The target is an EscE/YscE/SsaE family type III secretion system needle protein co-chaperone from Chromatiaceae.

Target sequence: MTEHHQDQDEPWFEIERRLRDDDEGRERDALQQRLEEAARAVKRQMDVGVSPAEFGGLQAIHQGLEAGIDVIQRVWRVHHPRA

Starting binder sequence: MDKETKKKIKKIVKELQAILPIAKKIEKNFSPEEKKKYEKLEKKAAKLKAKKDPAAIILIGLAIIEIIVIILDSKEKKKKKKQ

Predicted complex (target, then binder):
């Protein structure tokens, strides 16, 4: 049995609406590019040479940014399964 | 959404959570408008986590991505002012 209900307490987020309405993938690509640029900046900071404590923190941030890109892609794909 | 996809999204959203301490640390640097939006998003994410509803996992991810966008917008504004 499939349960249909609206998310009554939690209206959809602005970013979900943007990705849903993004038929050509332009918003998806723009968001992804911003996160990729941030991830590259974090990687450059790691590569310049940092303390071990700083490296752990930067590595966690880098992983979080990559995960964000993955969520953007998955949410876009849910709303555009044939693109 | 099948069980394997839910597991993947759960792991991805867990990695995304590394962004939350960063946002909290730099919250004092947000404009008043950015701080208001950030606080609303953090509150929504906490409410969603308390529900412990598997369907809410992706919504937690979306809240964190919106927080990432606030961080990036804030940094870009400060860069432009210094240039």
């Amino acid at each position: 049995m499939t349960e249909h209900h609206q998310d009554q307490d939690e209206p959809w987020f602005e970013i979900e609406r943007r990705l849903r309405d993004d038929d050509e993938g332009r918003e998806r690509d723009a968001l992804q590019q911003r996160l990729e640029e941030a991830a590259r900046a974090v990687k450059r900071q790691m590569d310049v040479g940092v303390s071990p404590a700083e490296f752990g923190g930067l590595q966690a941030i880098h992983q979080g940014l990559e995960a964000g890109i993955d969520v953007i892609q998955r949410v876009w794909r849910v709303h555009h399964p044939r693109a | 959404m099948d069980k394997e996809t839910k597991k993947k999204i759960k792991k991805i959203v867990k990695e995304l959570q590394a962004i939350l301490p960063i946002a909290k640390k730099i919250e004092k640097n947000f404009s008043p408008e950015e701080k208001k939006k950030y606080e609303k998003l953090e509150k929504k994410a906490a409410k969603l986590k308390a529900k412990k509803d598997p369907a809410a996992i992706i919504l937690i991810g979306l809240a964190i991505i919106e927080i990432i966008v606030i961080i990036l917008d804030s940094k870009e504004k400060k860069k432009k002012k210094k240039q």

Nothing here is measured in the laboratory; every structure and every effect on binding is a computational prediction.

## Step 1: I58M and E66Q

In the binder's third helix, I58 rests against target V75, while E66 lies over target F13 and I15 and hydrogen-bonds to the backbone of E14 and I15. The calculation strongly disfavors the pair, so the starting sequence remains the working design.

M58 adds a contact with target R74, but Q66 bonds to the W12 backbone instead, and binder L62 loses F13. A carboxylate may suit the original backbone site better than an amide, although I58M could share the blame.

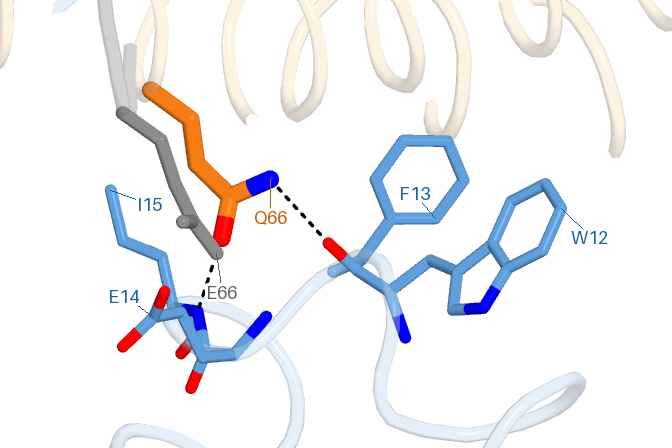
E66Q beside target W12, F13, E14 and I15, with the old side chain gray, the new one orange and target residues blue. These views use one predicted model apiece and draw its polar contacts as dashes; only those that persist from model to model count as bonds in the text.

## Step 2: I68L and L72Q

Further along that helix, binder I68 meets target L35 and L65, and L72 leans on target R34. The variant comes out far behind in the prediction and is dropped.

It cannot be placed reliably on the target, so there are no new contacts to read. Glutamine may be a poor cover for the aliphatic part of R34, and leucine's different branching could also disturb the fit.

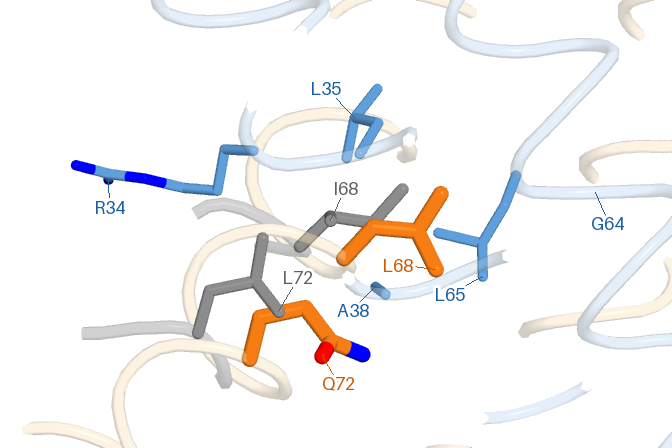
I68L and L72Q with target R34, L35, A38, G64 and L65.

## Step 3: I19S and L62M

I19, in the binder's first helix, covers target I61 and G64; L62, in the third, touches target F13, E16 and V75. The result is expected to be a much weaker binder, and neither mutation is kept.

No dependable binding mode emerges. Serine gives up most of a hydrophobic side chain and methionine is more flexible than leucine, so either could loosen the packing.

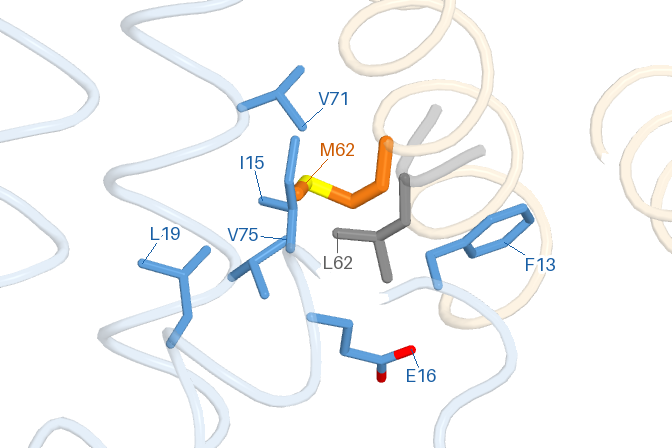
L62M among target F13, I15, E16, L19, V71 and V75.

## Step 4: I9V and I65R

Binder I9 only grazes target R74, whereas I65 sits among target I15, G68, V71 and I72. This combination ranks far lower, leaving the working design unchanged.

The modelled placement becomes uncertain. Trimming a peripheral isoleucine seems the smaller disturbance; more likely, arginine's long, charged side chain cannot be accommodated in the nonpolar site around position 65.

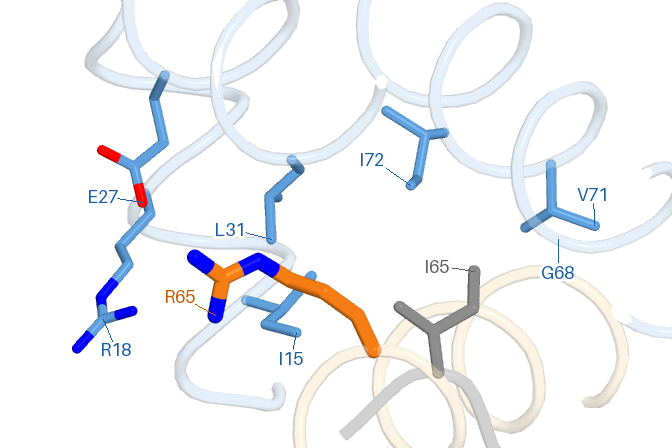
I65R, overlaid on the earlier design's pose, with target I15, R18, E27, L31, G68, V71 and I72.

## Step 5: E15Q and I65K

Binder E15 brushes target Q63, G64 and A67, and I65 occupies the hydrophobic site beside target V71 and I72. Together the mutations are predicted to destabilize the complex severely, and they are discarded.

Again the binder finds no convincing position. Arginine and lysine at 65 give the same result with different partner mutations, which points to the cost of burying a charge there.

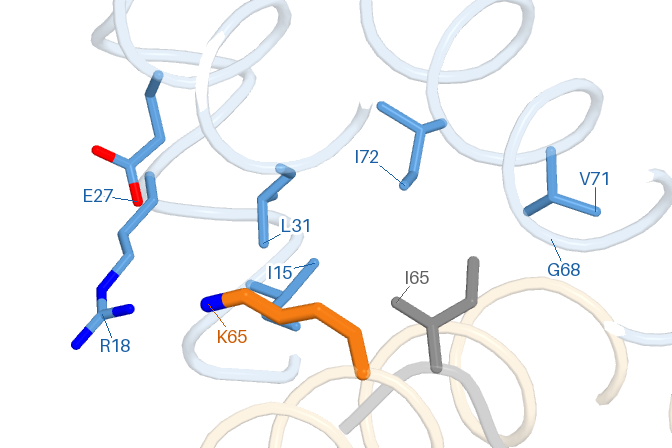
I65K, superimposed on the earlier design's pose, with target I15, R18, E27, L31, G68, V71 and I72.

## Step 6: E15S and E76S

Two binder glutamates become serine: E15, in light contact with target Q63, G64 and A67, and E76, which forms a salt bridge with target R34. The prediction is essentially level, and the working design stays.

S15 skims the same surface plus target A60, while S76 has no lasting contact. The E76 bridge therefore looks dispensable, perhaps because binder D73 also pairs with R34.

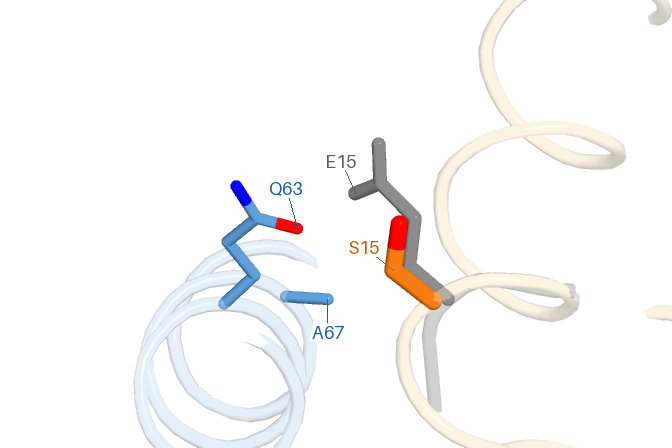
E15S next to target Q63 and A67.

## Step 7: E15Y and L62R

The mutations replace binder E15, at the edge of target Q63, G64 and A67, and L62, set against target F13, E16 and V75. The variant is heavily disfavored by the calculation and set aside.

Y15 settles against target A67, and R62 gains a salt bridge with E16. However, position 62 loses V75, as does binder I58, and binder L48 loses F13. The new ion pair apparently cannot pay for the hydrophobic packing given up, though the tyrosine may contribute too.

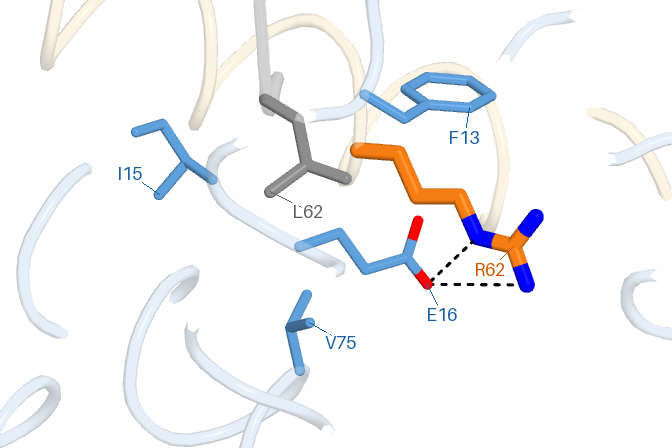
L62R with target F13, I15, E16 and V75.

## Step 8: L59R and E66R

Both binder residues touch target F13, and E66 also bonds to the backbone of target E14 and I15, close to E14's negative side chain. The double arginine ranks far below the working design and goes no further.

Its position on the target is unresolved. A positive charge near E14 might look attractive, but arginine cannot accept hydrogen bonds from backbone amides as glutamate can. R59 also puts charge where leucine met an aromatic ring.

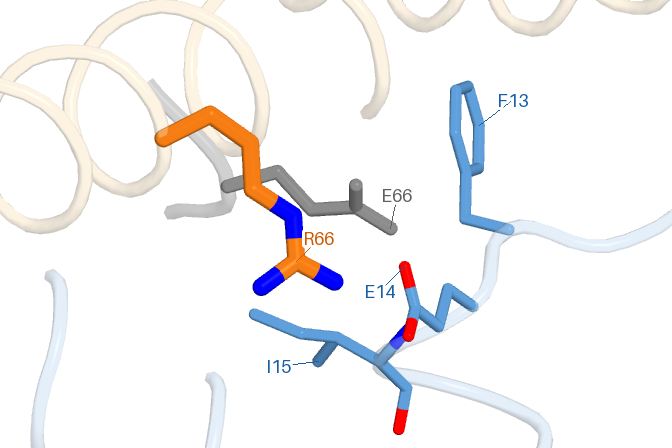
E66R, laid over the earlier design's pose, with target F13, E14 and I15.

## Step 9: K37I and K47R

In the binder's second helix, K37 makes only glancing contact with target E14, and K47 has no regular partner. The pair falls far behind in the prediction and is not retained.

Neither new side chain holds a persistent target contact, so the contacts do not explain a loss this large. Removing a positive charge near E14 is one possibility.

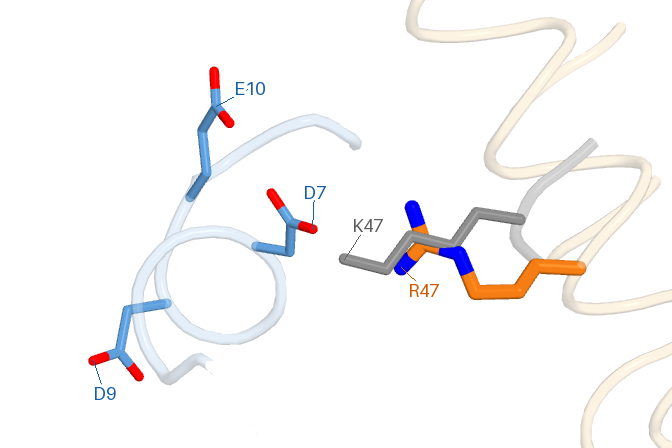
K47R near target D7, D9 and E10.

## Step 10: L48K and L72E

Binder L48 lies against target F13, and L72 against target R34. With both made charged, the design is expected to bind much more weakly, and the leucines stay.

No trustworthy complex is obtained. Glutamate could in principle pair with R34, but this is another large loss involving L72, suggesting that its nonpolar surface matters. Lysine beside F13 may be costly as well.

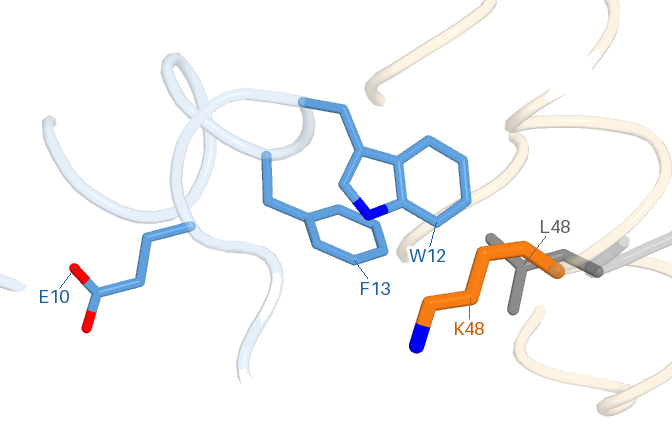
L48K with target E10, W12 and F13.

## Step 11: I12L and I57A

Binder I12, in the first helix, contacts target A67, D70 and R74; I57 has no consistent target contact. The calculation favors this variant, which becomes the working design.

L12 keeps A67 and D70 and trades R74 for V71, while A57 stays off the interface. Binder I19 loses target G64, and L48 largely withdraws from F13. Leucine may fit the nonpolar A67/V71 surface better, and both new residues favor helix more than isoleucine does, but their contributions cannot be separated.

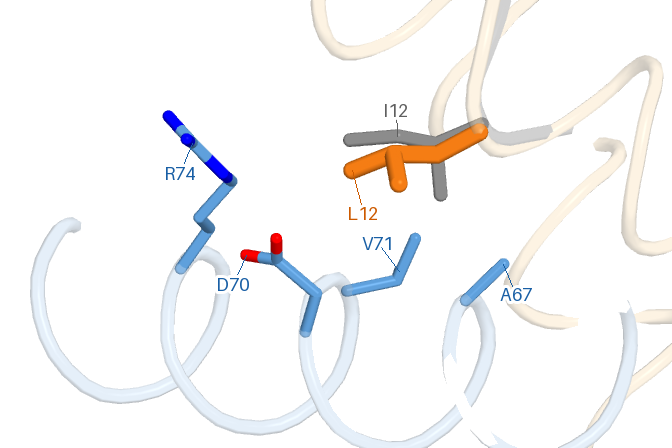
I12L against target A67, D70, V71 and R74.

## Step 12: L41P and L48I

In the new working design, binder L41 has no stable target contact and L48 only just reaches target F13. These second-helix mutations are predicted to destabilize the complex greatly and are not adopted.

Even so, P41 touches F13, I48 meets W12 and F13, and binder K44 bonds to the W12 backbone, while binder K37 loses a salt bridge with target E14. Proline probably strains the helix enough to outweigh the added contacts.

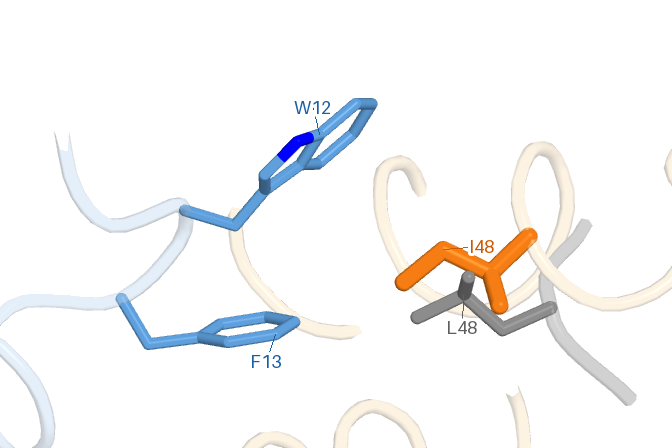
L48I beside target W12 and F13.

## Step 13: K40N and K51M

Binder K40 lightly touches target W12, and K51 makes no sustained contact. This pair comes out ahead in the prediction and is carried forward, joining I12L and I57A.

Neither N40 nor M51 engages the target steadily. Instead, binder K44 hydrogen-bonds to the W12 backbone, K47 lies against W12 and I19 contacts target I61, while the K37 bridge to E14 disappears. The benefit seems indirect, perhaps from the second helix settling differently against W12.

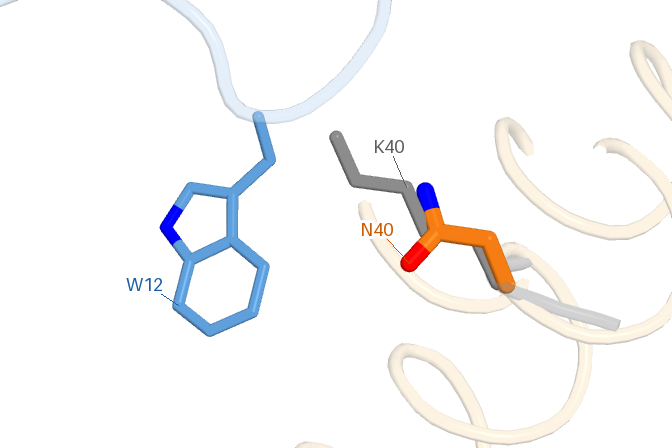
K40N near target W12.

## Step 14: K8E and K52N

Binder K8 runs alongside target R74, a like charge, and K52 sits in a loop with no regular target contact. The variant ranks about even with the working design, which is retained.

E8 forms a salt bridge with R74 and binder L12 reaches R74 too, but binder I19 loses target I61. These shifts may cancel, or the ion pair may simply be worth little in competition with water.

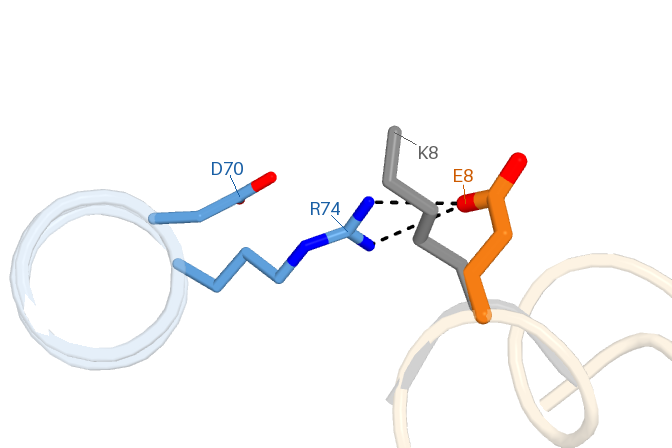
K8E with target D70 and R74.

## Step 15: I68L and K82A

Binder I68 spans target L35 and L65; K82, near the binder's C terminus, has no lasting partner. The variant is expected to be a weaker binder and is left behind.

L68 keeps L65 but swaps L35 for I61 and G64. Binder I19, I22 and K37 gain contacts, yet L12 loses target A67, D70 and V71. Leucine's shape probably shifts the packing at the first helix's expense. Because I68L still docks here, L72Q looks the likelier cause of the larger loss in step 2.

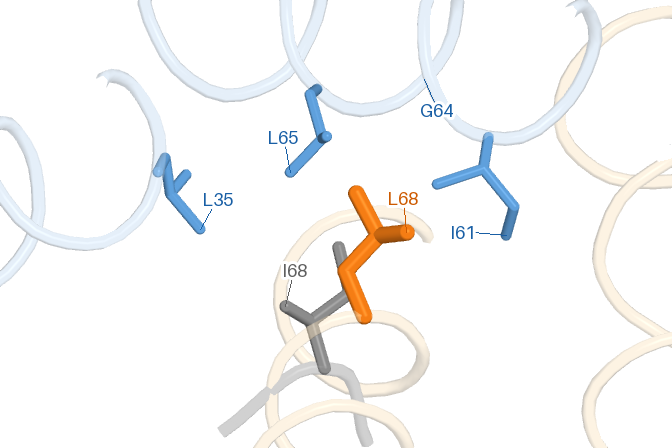
I68L among target L35, I61, G64 and L65.

## Step 16: K47Q and L72A

Binder K47 now rests on target W12, and L72 still covers target R34. The calculation disfavors the pair by a wide margin, so both original residues stay.

The binder has no well-defined placement. Glutamine, glutamate and alanine at 72 have each accompanied this result, which argues for a sizeable hydrophobic side chain there, though none is tested alone and K47 may matter too.

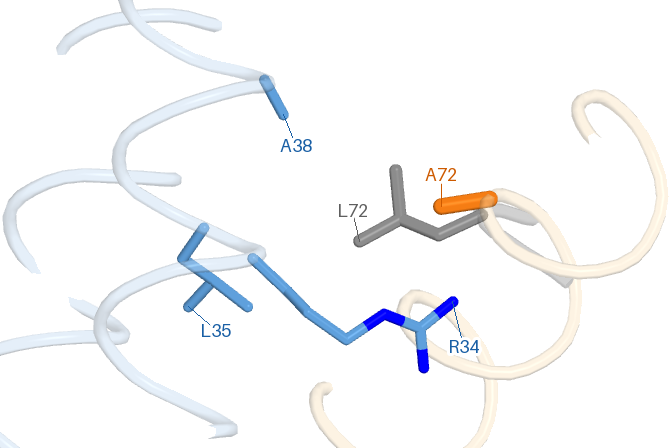
L72A, placed on the earlier design's pose, with target R34, L35 and A38.

## Step 17: I22F and I65L

Binder I22 touches target I61, and I65 nestles among target I15, G68, V71 and I72. The predicted stability is about unchanged, and the working design stands.

F22 and L65 keep their predecessors' partners. Binder E66 adds contact with target E14, while K44 and K47 let go of W12. Tolerance of leucine, unlike arginine or lysine, suggests that position 65 needs hydrophobic bulk more than one exact shape.

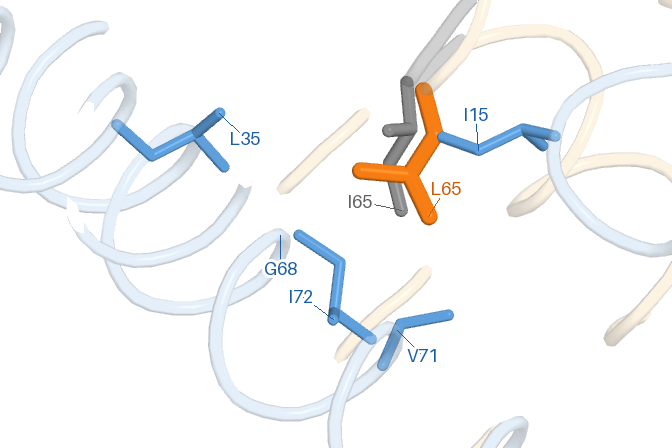
I65L with target I15, L35, G68, V71 and I72.

## What the predictions favor

The best design overall comes from step 13 and carries I12L, I57A, K40N and K51M. It ranks higher than the start, and its interface is predicted with confidence.

Final binder sequence: MDKETKKKIKKLVKELQAILPIAKKIEKNFSPEEKKKYENLEKKAAKLKAMKDPAAAILIGLAIIEIIVIILDSKEKKKKKKQ

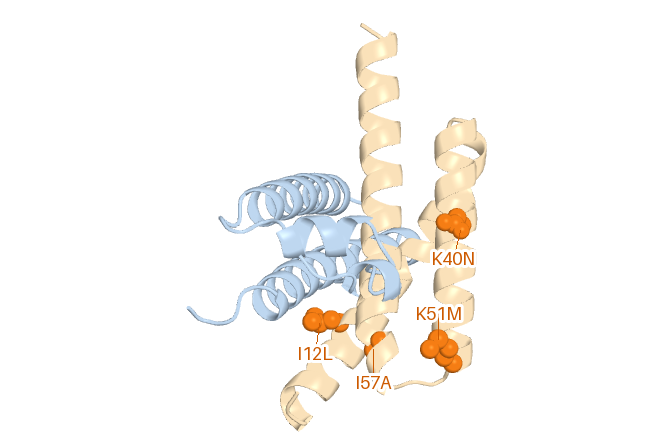
The whole final complex, with the target pale blue, the binder pale orange and side chains that differ from the start as orange spheres.

Since mutations come in pairs, preferences at single positions are inferences. The predictions favor a largely hydrophobic face on the binder's third helix: leucine at 62 against target F13 and V75, isoleucine or leucine at 65 against target I15, G68, V71 and I72, isoleucine at 68 against target L35 and L65, and leucine at 72 over target R34. Within that face, glutamate at 66 is preferred for its hydrogen bonds to the backbone of target E14 and I15.

On one flank, the favored design sets binder L12 against target A67 and V71, with hydrophobic residues at 19 and 22 over target I61. On the other, binder L41, K44, K47, L48 and L59 gather around target W12 and F13.

The calculations argue against charges at binder positions 62 and 65, polar or small residues at 72, and proline within the second helix. Peripheral salt bridges, such as those from positions 8 and 76, make little predicted difference and are not worth gaining at the cost of hydrophobic packing.